User: The target is a NifB/NifX family molybdenum-iron cluster-binding protein from an unclassified Desulfuromonas.

Target sequence: MRIAVASKSGTEVDQHFGHAEKFHIYEIGESCASPAKISEVPVVKFCSADPDHVFSHSRMAGILAALDGCALMVTAQIGDYPRQELEKAGIRHVSASGPIEEAICSALHAGNHCHCRSSGCSS

Starting minibinder: GHYKRNGTYYWFYRISNRLYAKAEWNERLRSLVLDVYRKDKNGRLIPEYSIPYPDVSLDEAERLIRKFVRRLRSQ

Modelled complex:
């Protein structure tokens, strides 16, 4: 399973979806082992200076194409329109904060993908 | 008007019979998001678009919200 994360620090979930210039791509197996960062994907961020203030379908489509193969998006905040578009594309969104690995495991636990057999993967 | 819950400020506006706006400012992130909704035939509010503003103070957020609402009402 591949997970996209918006992070400015590279260690914590600390960035809004619309402000990300890249997404950090993590991968986790079905055993719920620690998520591993595998790549970064650059994207055109949503610009606050856009005079029409409307995310076009082509901008959102470009972001969704860059996230092809991702099942989960983890960001600190997101607007309702891009959340709806992610969902339509089969990408679940979770709003989170704190260390990236903990946020991913917590999100997968809520989605029933993180099946830790020991106390090493707790809430 | 606005209200605050868990470090986040919210504003709701009715622009017209079929157009609504929500603003959300997150204190920790200093991030403002504007959401626009259109009401469907069943009375449900359907998200139409969003506008994010990074790194803005509460004062800046309030000014941006007022400007945005005024623009929506003038369309």
């Amino acid at each position: 399973m591949r997970i996209a994360v918006a992070s400015k620090s590279g260690t914590e979930v600390d960035q809004h979806f619309g402000h990300a210039e890249k997404f950090h791509i993590y991968e986790i197996g079905e055993s719920c082992a620690s998520p591993a960062k595998i790549s970064e994907v650059p994207v055109v961020k949503f610009c606050s200076a856009d005079p029409d203030h409307v995310f076009s379908h082509s901008r959102m489509a470009g972001i969704l194409a860059a996230l092809d193969g991702c099942a989960l998006m983890v960001t600190a905040q997101i607007g309702d329109y891009p959340r709806q578009e992610l969902e339509k594309a089969g990408i679940r969104h979770v709003s989170a904060s704190g260390p990236i690995e903990e946020a991913i495991c917590s999100a997968l636990h809520a989605g029933n993908h993180c099946h830790c057999r020991s106390s090493g993967c707790s809430s | 008007g606005h209200y605050k819950r868990n470090g986040t400020y919210y504003w709701f506006y009715r622009i017209s019979n079929r157009l609504y706006a929500k603003a959300e400012w997150n204190e920790r992130l200093r991030s403002l998001v504007l959401d626009v909704y259109r009401k469907d035939k069943n009375g449900r509010l359907i998200p139409e678009y969003s506008i994010p503003y990074p790194d803005v103070s509460l004062d800046e957020a309030e000014r941006l919200i007022r400007k945005f609402v005024r623009r929506l009402r003038s369309q």

Advisor: All structures and binding outcomes here are computed, not measured.

User: What does D35N do to the binder?

Advisor: Predicted binding is about unchanged, so the starting design remains the baseline. On strand 3, Asn35 keeps the hydrogen bond to target Asp80's backbone while removing a like charge. However, binder Glu24 loses its bond to target Gln77 and now lies near Asp80, perhaps cancelling the benefit.

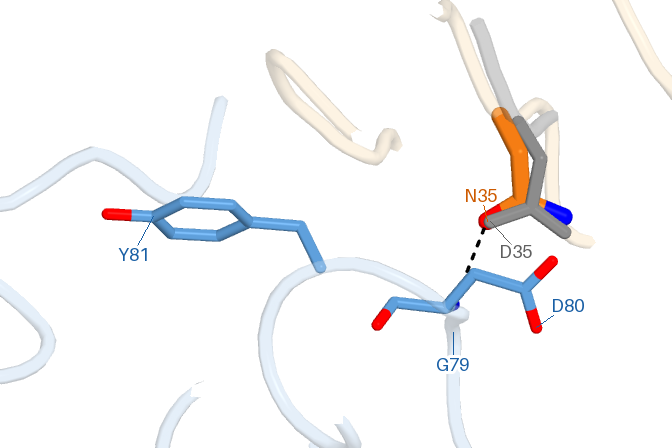
D35N beside target Gly79, Asp80 and Tyr81, with the old side chain gray, the new orange and target residues blue. In every panel, a dashed line is a polar contact in that particular model; the text follows the consensus of the predictions, so the two can differ.

User: What about S31H?

Advisor: It is a poorer predicted binder. Ser31, on strand 3, hydrogen-bonds to target Gln77. With histidine, no reliable binding arrangement emerges, possibly because the ring needs more room.

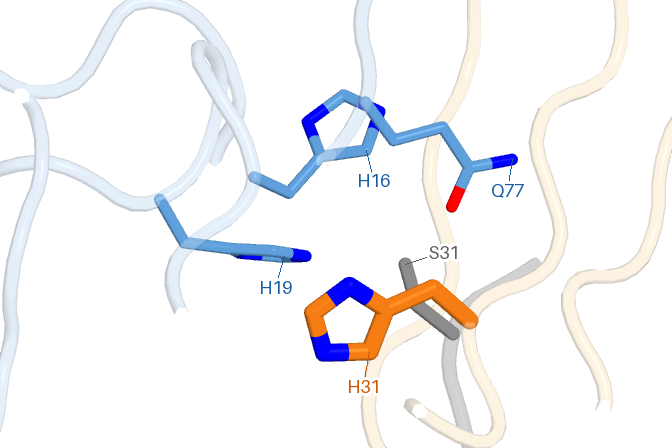
S31H with target His16, His19 and Gln77.

User: And P47H?

Advisor: This candidate comes out far behind in the prediction. Pro47, on strand 4, rests against target Asp80, Tyr81 and Gln84. Histidine leaves the binder's placement uncertain, suggesting that proline's compact ring or rigid backbone matters.

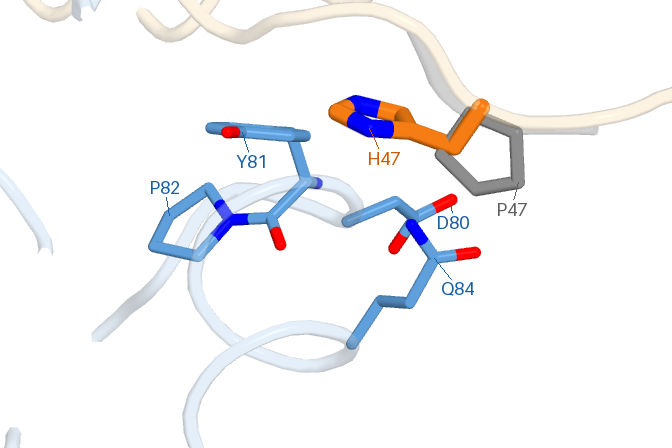
P47H, overlaid on the earlier design's pose, with target Asp80, Tyr81 and Gln84.

User: How does P47N+Y53W+R71K fare?

Advisor: It is predicted to weaken binding greatly, and yields no dependable complex. Binder Tyr53 on strand 4 and Arg71 on the helix only graze the target in the baseline. Losing Pro47 again is the likeliest cause, though the replacements cannot be separated.

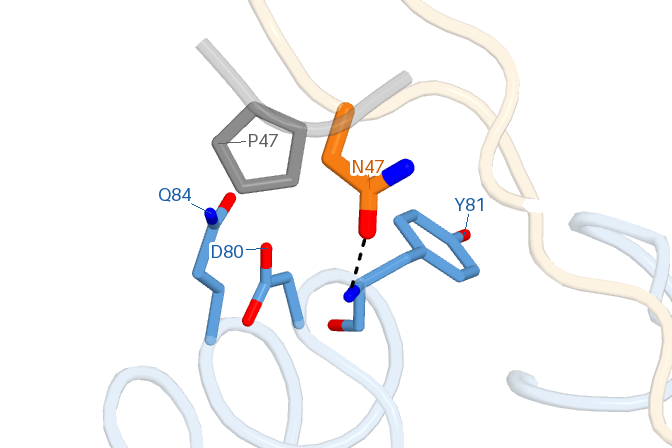
P47N with target Asp80, Tyr81 and Gln84.

User: What happens with V33N?

Advisor: It is a better predicted binder and becomes the baseline. Val33, on strand 3, lies against target His16 and Gln77, whereas asparagine hydrogen-bonds to His16. An amide seems to suit these polar neighbors, even though binder Ile51 and Pro52 lose some packing.

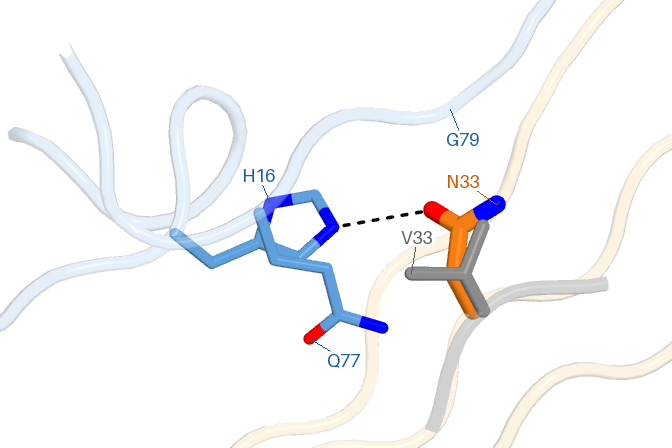
V33N with target His16, Gln77 and Gly79.

User: And P54Y?

Advisor: It comes out ahead in the prediction and is carried forward. Pro54, on strand 4, packs only against target His19. Tyrosine spans His16, Gly18 and His19 and hydrogen-bonds to the backbone of the last two, so its reach and polarity probably both help. Binder Asn33 also gains a bond to target Ile78's backbone and contact with Gly79.

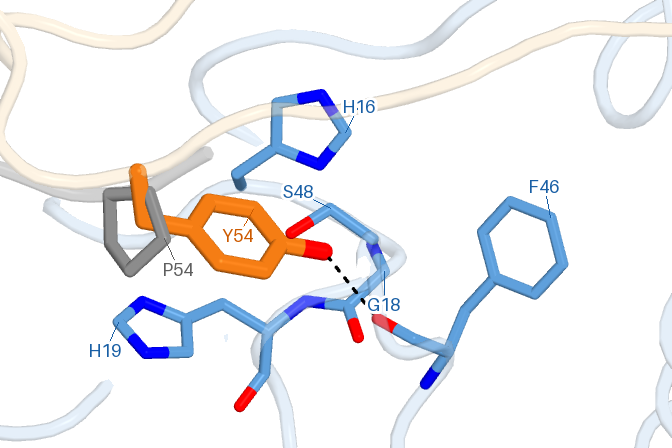
P54Y with target His16, Gly18 and His19.

User: What does D35N do on this baseline?

Advisor: This time it is predicted to strengthen binding, and it is kept. Asn35 again preserves the backbone bond to target Asp80 without the repulsion. Binder Glu24 again nears Asp80, but no bond to Gln77 is lost, which may explain the different outcome.

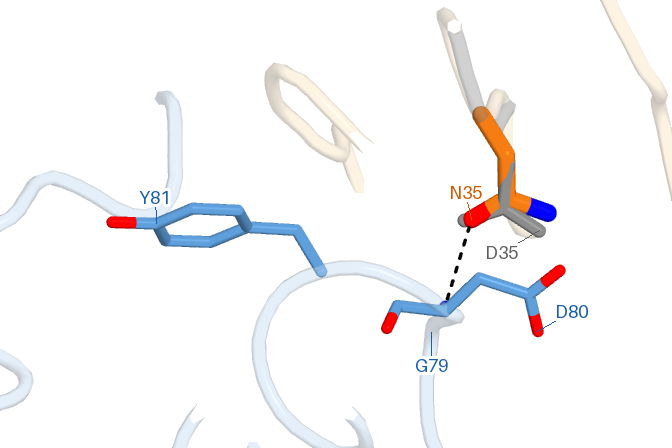
D35N with target Gly79, Asp80 and Tyr81.

User: What about E24D+N26G+S50T?

Advisor: This candidate is a better predicted binder and takes over as the baseline. On strand 2, Asp24 gains a hydrogen bond to target Gln77 while staying near Asp80, and Gly26 gives up most of asparagine's contact with Gln77. On strand 4, Thr50 keeps serine's backbone bonds with target Phe55 and Tyr81, drops the one to Asp80, and packs against Pro82, plausibly through its extra methyl group.

The binder's Arg28 loop adds contacts with target Val13, Gln15 and Ser97, while binder Lys22 loses its salt bridge to Asp80. No single replacement can take the credit.

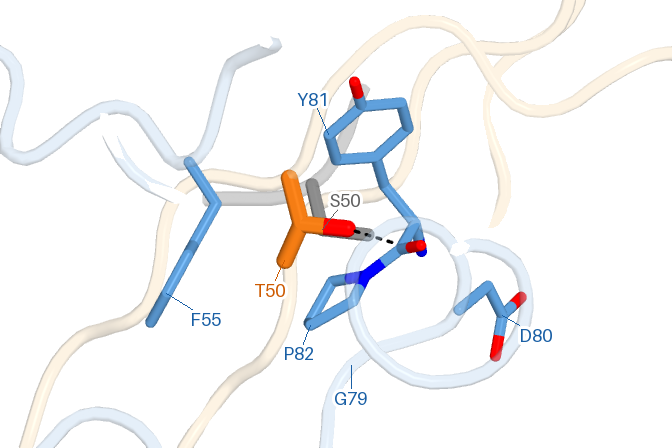
S50T with target Phe55, Tyr81 and Pro82.

User: And I46L?

Advisor: It comes out level in the prediction, so the baseline stands. Either side chain on strand 4 only brushes target Gln84. Binder Lys22 regains its salt bridge, to no evident benefit.

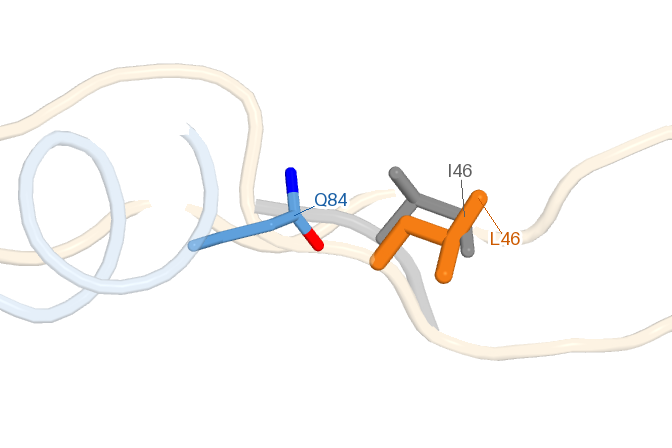
I46L with target Gln84.

User: How does E48L+Y49R+P52M do?

Advisor: It is predicted to weaken binding. All three sit on strand 4, where position 48 stays marginal and Arg49 loses tyrosine's packing on target Val54. Met52 keeps contact with target Phe55, reaches His16 and hydrogen-bonds to His53, but binder Asn35 loses a bond to Asp80. The losses seem to outweigh the gains, with no one replacement clearly responsible.

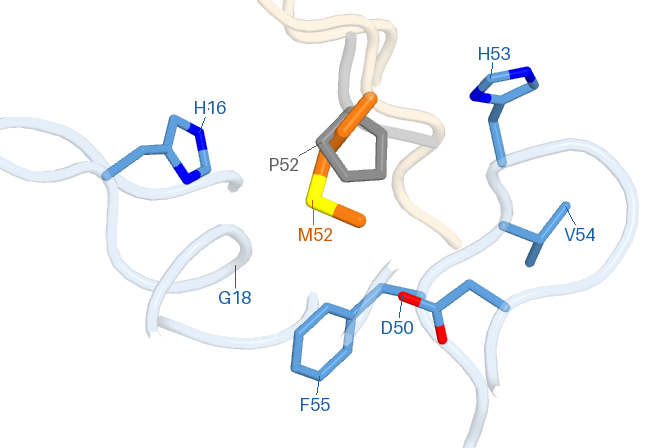
P52M with target His16, His53 and Phe55.

User: What about N33D+E48Q+Y54P?

Advisor: It is a much poorer predicted binder. Asp33 still bonds to target His16 but not to Ile78's backbone, perhaps because a carboxylate cannot donate a hydrogen bond. Gln48 stays peripheral, and Pro54 retains only the packing on target His19. Binder Asp24 and Arg28 also lose bonds. Undoing the earlier gain from Tyr54 probably contributes.

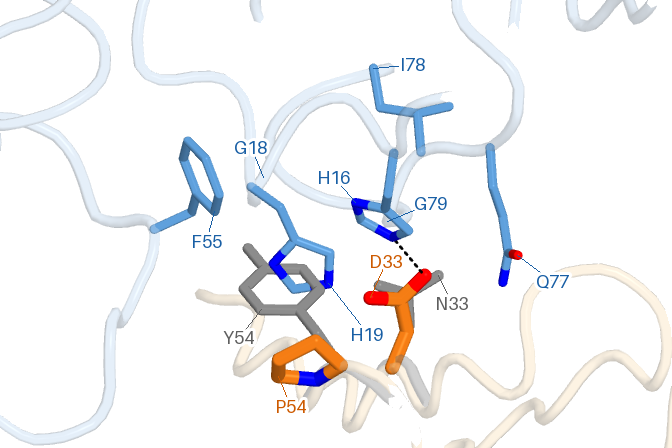
N33D and Y54P with target His16, Gly18, His19 and Ile78.

User: And P52G?

Advisor: It comes out behind in the prediction. Glycine makes a backbone bond with target His53 but gives up proline's packing on His53 and Phe55, while binder Asp24 and Arg28 each lose a hydrogen bond. Proline's ring and stiffness may help seat the strand.

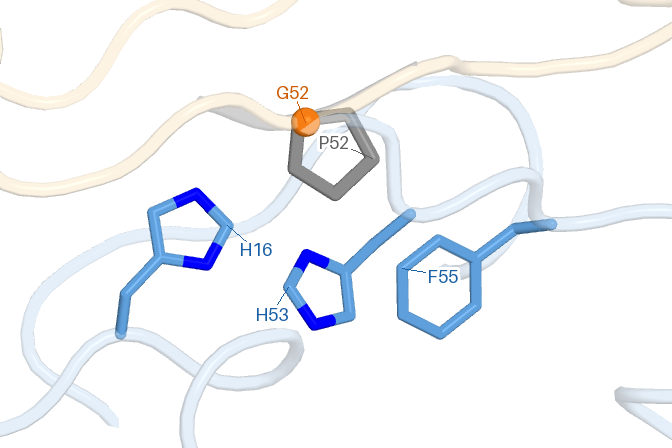
P52G with target His53 and Phe55.

User: What does E48D do?

Advisor: Predicted binding hardly moves, and the baseline stays. Both acids make only glancing contact with target Tyr81. Binder Lys22's salt bridge returns, again without apparent gain.

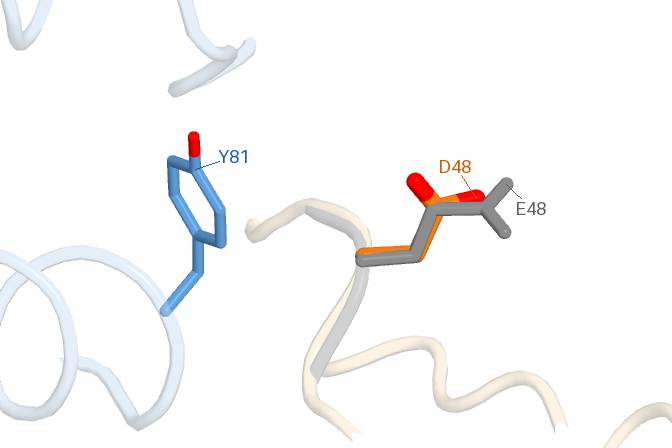
E48D with target Tyr81.

User: And T50Y?

Advisor: It is predicted to weaken binding sharply, leaving no trustworthy binding arrangement. Thr50 sits among target Phe55, Tyr81 and Pro82, where an aromatic ring probably cannot fit.

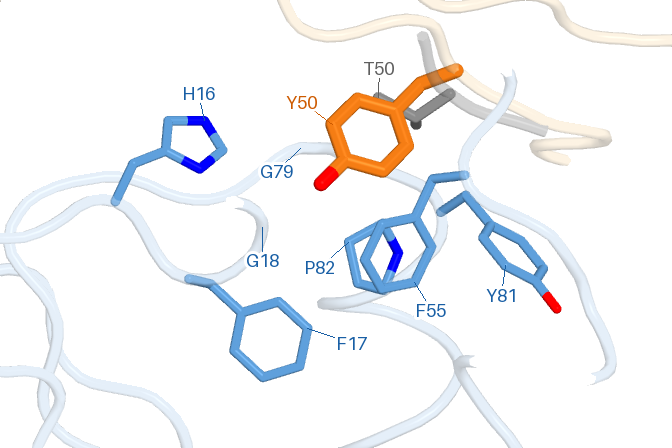
T50Y with target Phe55, Tyr81 and Pro82.

User: What about T50N?

Advisor: It is a poorer predicted binder. Asparagine keeps the backbone pairing with target Phe55 and packs against Phe55 and Pro82, but loses the bond to Tyr81's backbone. Binder Asn35 also loses a bond to Asp80. A small hydroxyl side chain seems to fit this spot better.

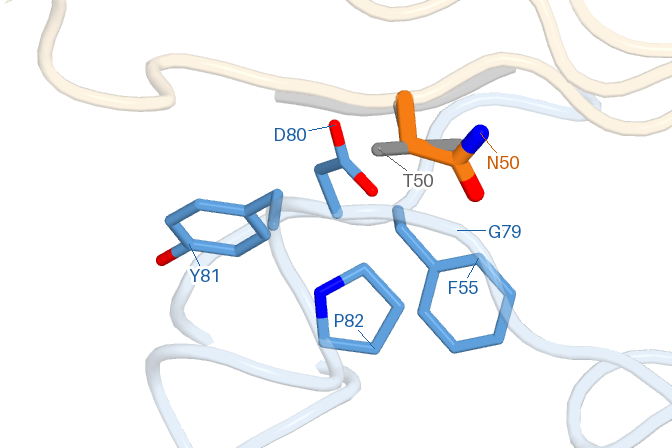
T50N with target Phe55, Tyr81 and Pro82.

User: How does G26T+I51M+R71L fare?

Advisor: It comes out far behind in the prediction. Thr26 adds a hydrogen bond and packing with target Gln77, and Met51 on strand 4 rests against target Val54 as isoleucine does. Leu71 loses arginine's faint contact with target Asp52, and binder Leu29 leaves Gln15. These modest changes do not explain so large a drop.

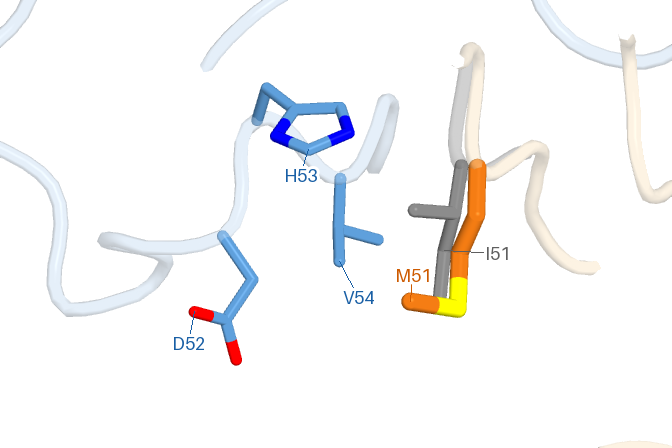
I51M with target Asp52, His53 and Val54.

User: And R28Y?

Advisor: It is about even in the prediction and is not kept. In this loop, tyrosine preserves arginine's bond to target Val13's backbone and its packing on Ser97. It trades the bond to Ala96's backbone for packing on Asp14 and Ala76, apparently a fair exchange.

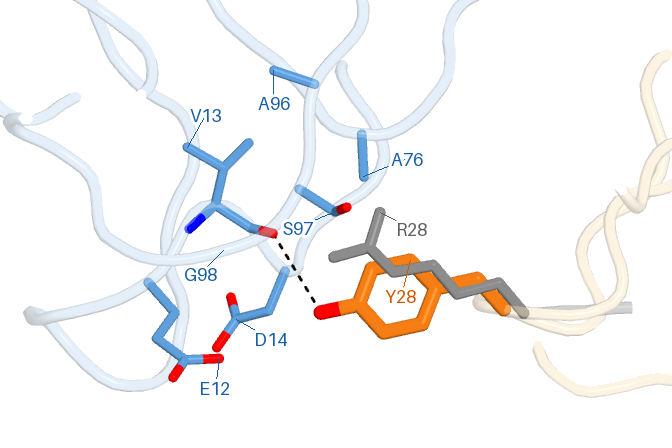
R28Y with target Val13, Asp14, Ala76, Ala96 and Ser97.

User: What happens with N33V+E48Y+T50N?

Advisor: It is a much poorer predicted binder, and it docks differently. Val33 touches target His16 without asparagine's hydrogen bonds, and Tyr48 makes no consistent contact. Asn50 leaves target Phe55, Tyr81 and Pro82 for Cys47 and Ser48. Earlier candidates favor Asn33 and Thr50 individually, so losing both plausibly unseats the binder.

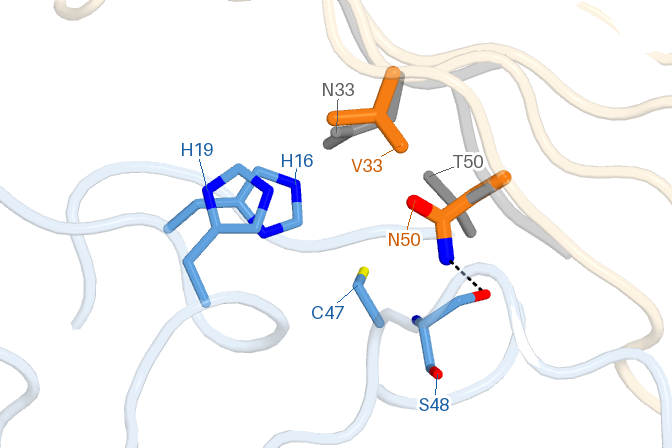
T50N and N33V with target His16, His19, Cys47 and Ser48, the old binder overlaid on the new pose.

User: Which design is best overall?

Advisor: The baseline carrying E24D+N26G+V33N+D35N+S50T+P54Y. It is a far better predicted binder than the start, and its interface is modelled with confidence.

Final sequence: GHYKRNGTYYWFYRISNRLYAKADWGERLRSLNLNVYRKDKNGRLIPEYTIPYYDVSLDEAERLIRKFVRRLRSQ

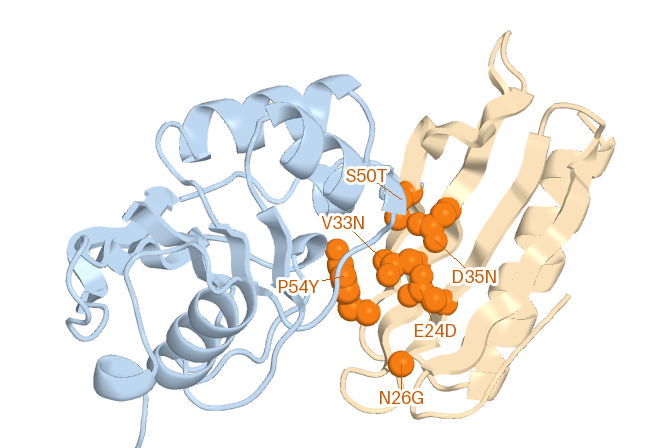
The final complex, with the target pale blue, the binder pale orange and side chains that differ from the start as orange spheres.

User: What does this target want from a binder?

Advisor: The predictions favor an interface carried by strands 3 and 4. On strand 3, that means a small Ser31 by target Gln77, an amide at 33 bonding to His16 and Ile78, and, in that setting, a neutral Asn35 joining binder Tyr37 at target Asp80.

On strand 4, they favor Pro47 against target Tyr81 and Gln84, a small hydroxyl residue at 50, Pro52 against His53 and Phe55, and Tyr54 reaching His16, Gly18 and His19. Binder Tyr49 and Ile51 cover target Val54, though neither is replaced alone. Conservative replacements at binder positions 46 and 48, or tyrosine at 28, make little difference.

The predictions argue against histidine at binder positions 31 and 47, tyrosine or asparagine at 50, glycine at 52, and giving up the hydrogen bonds at 33 and 54.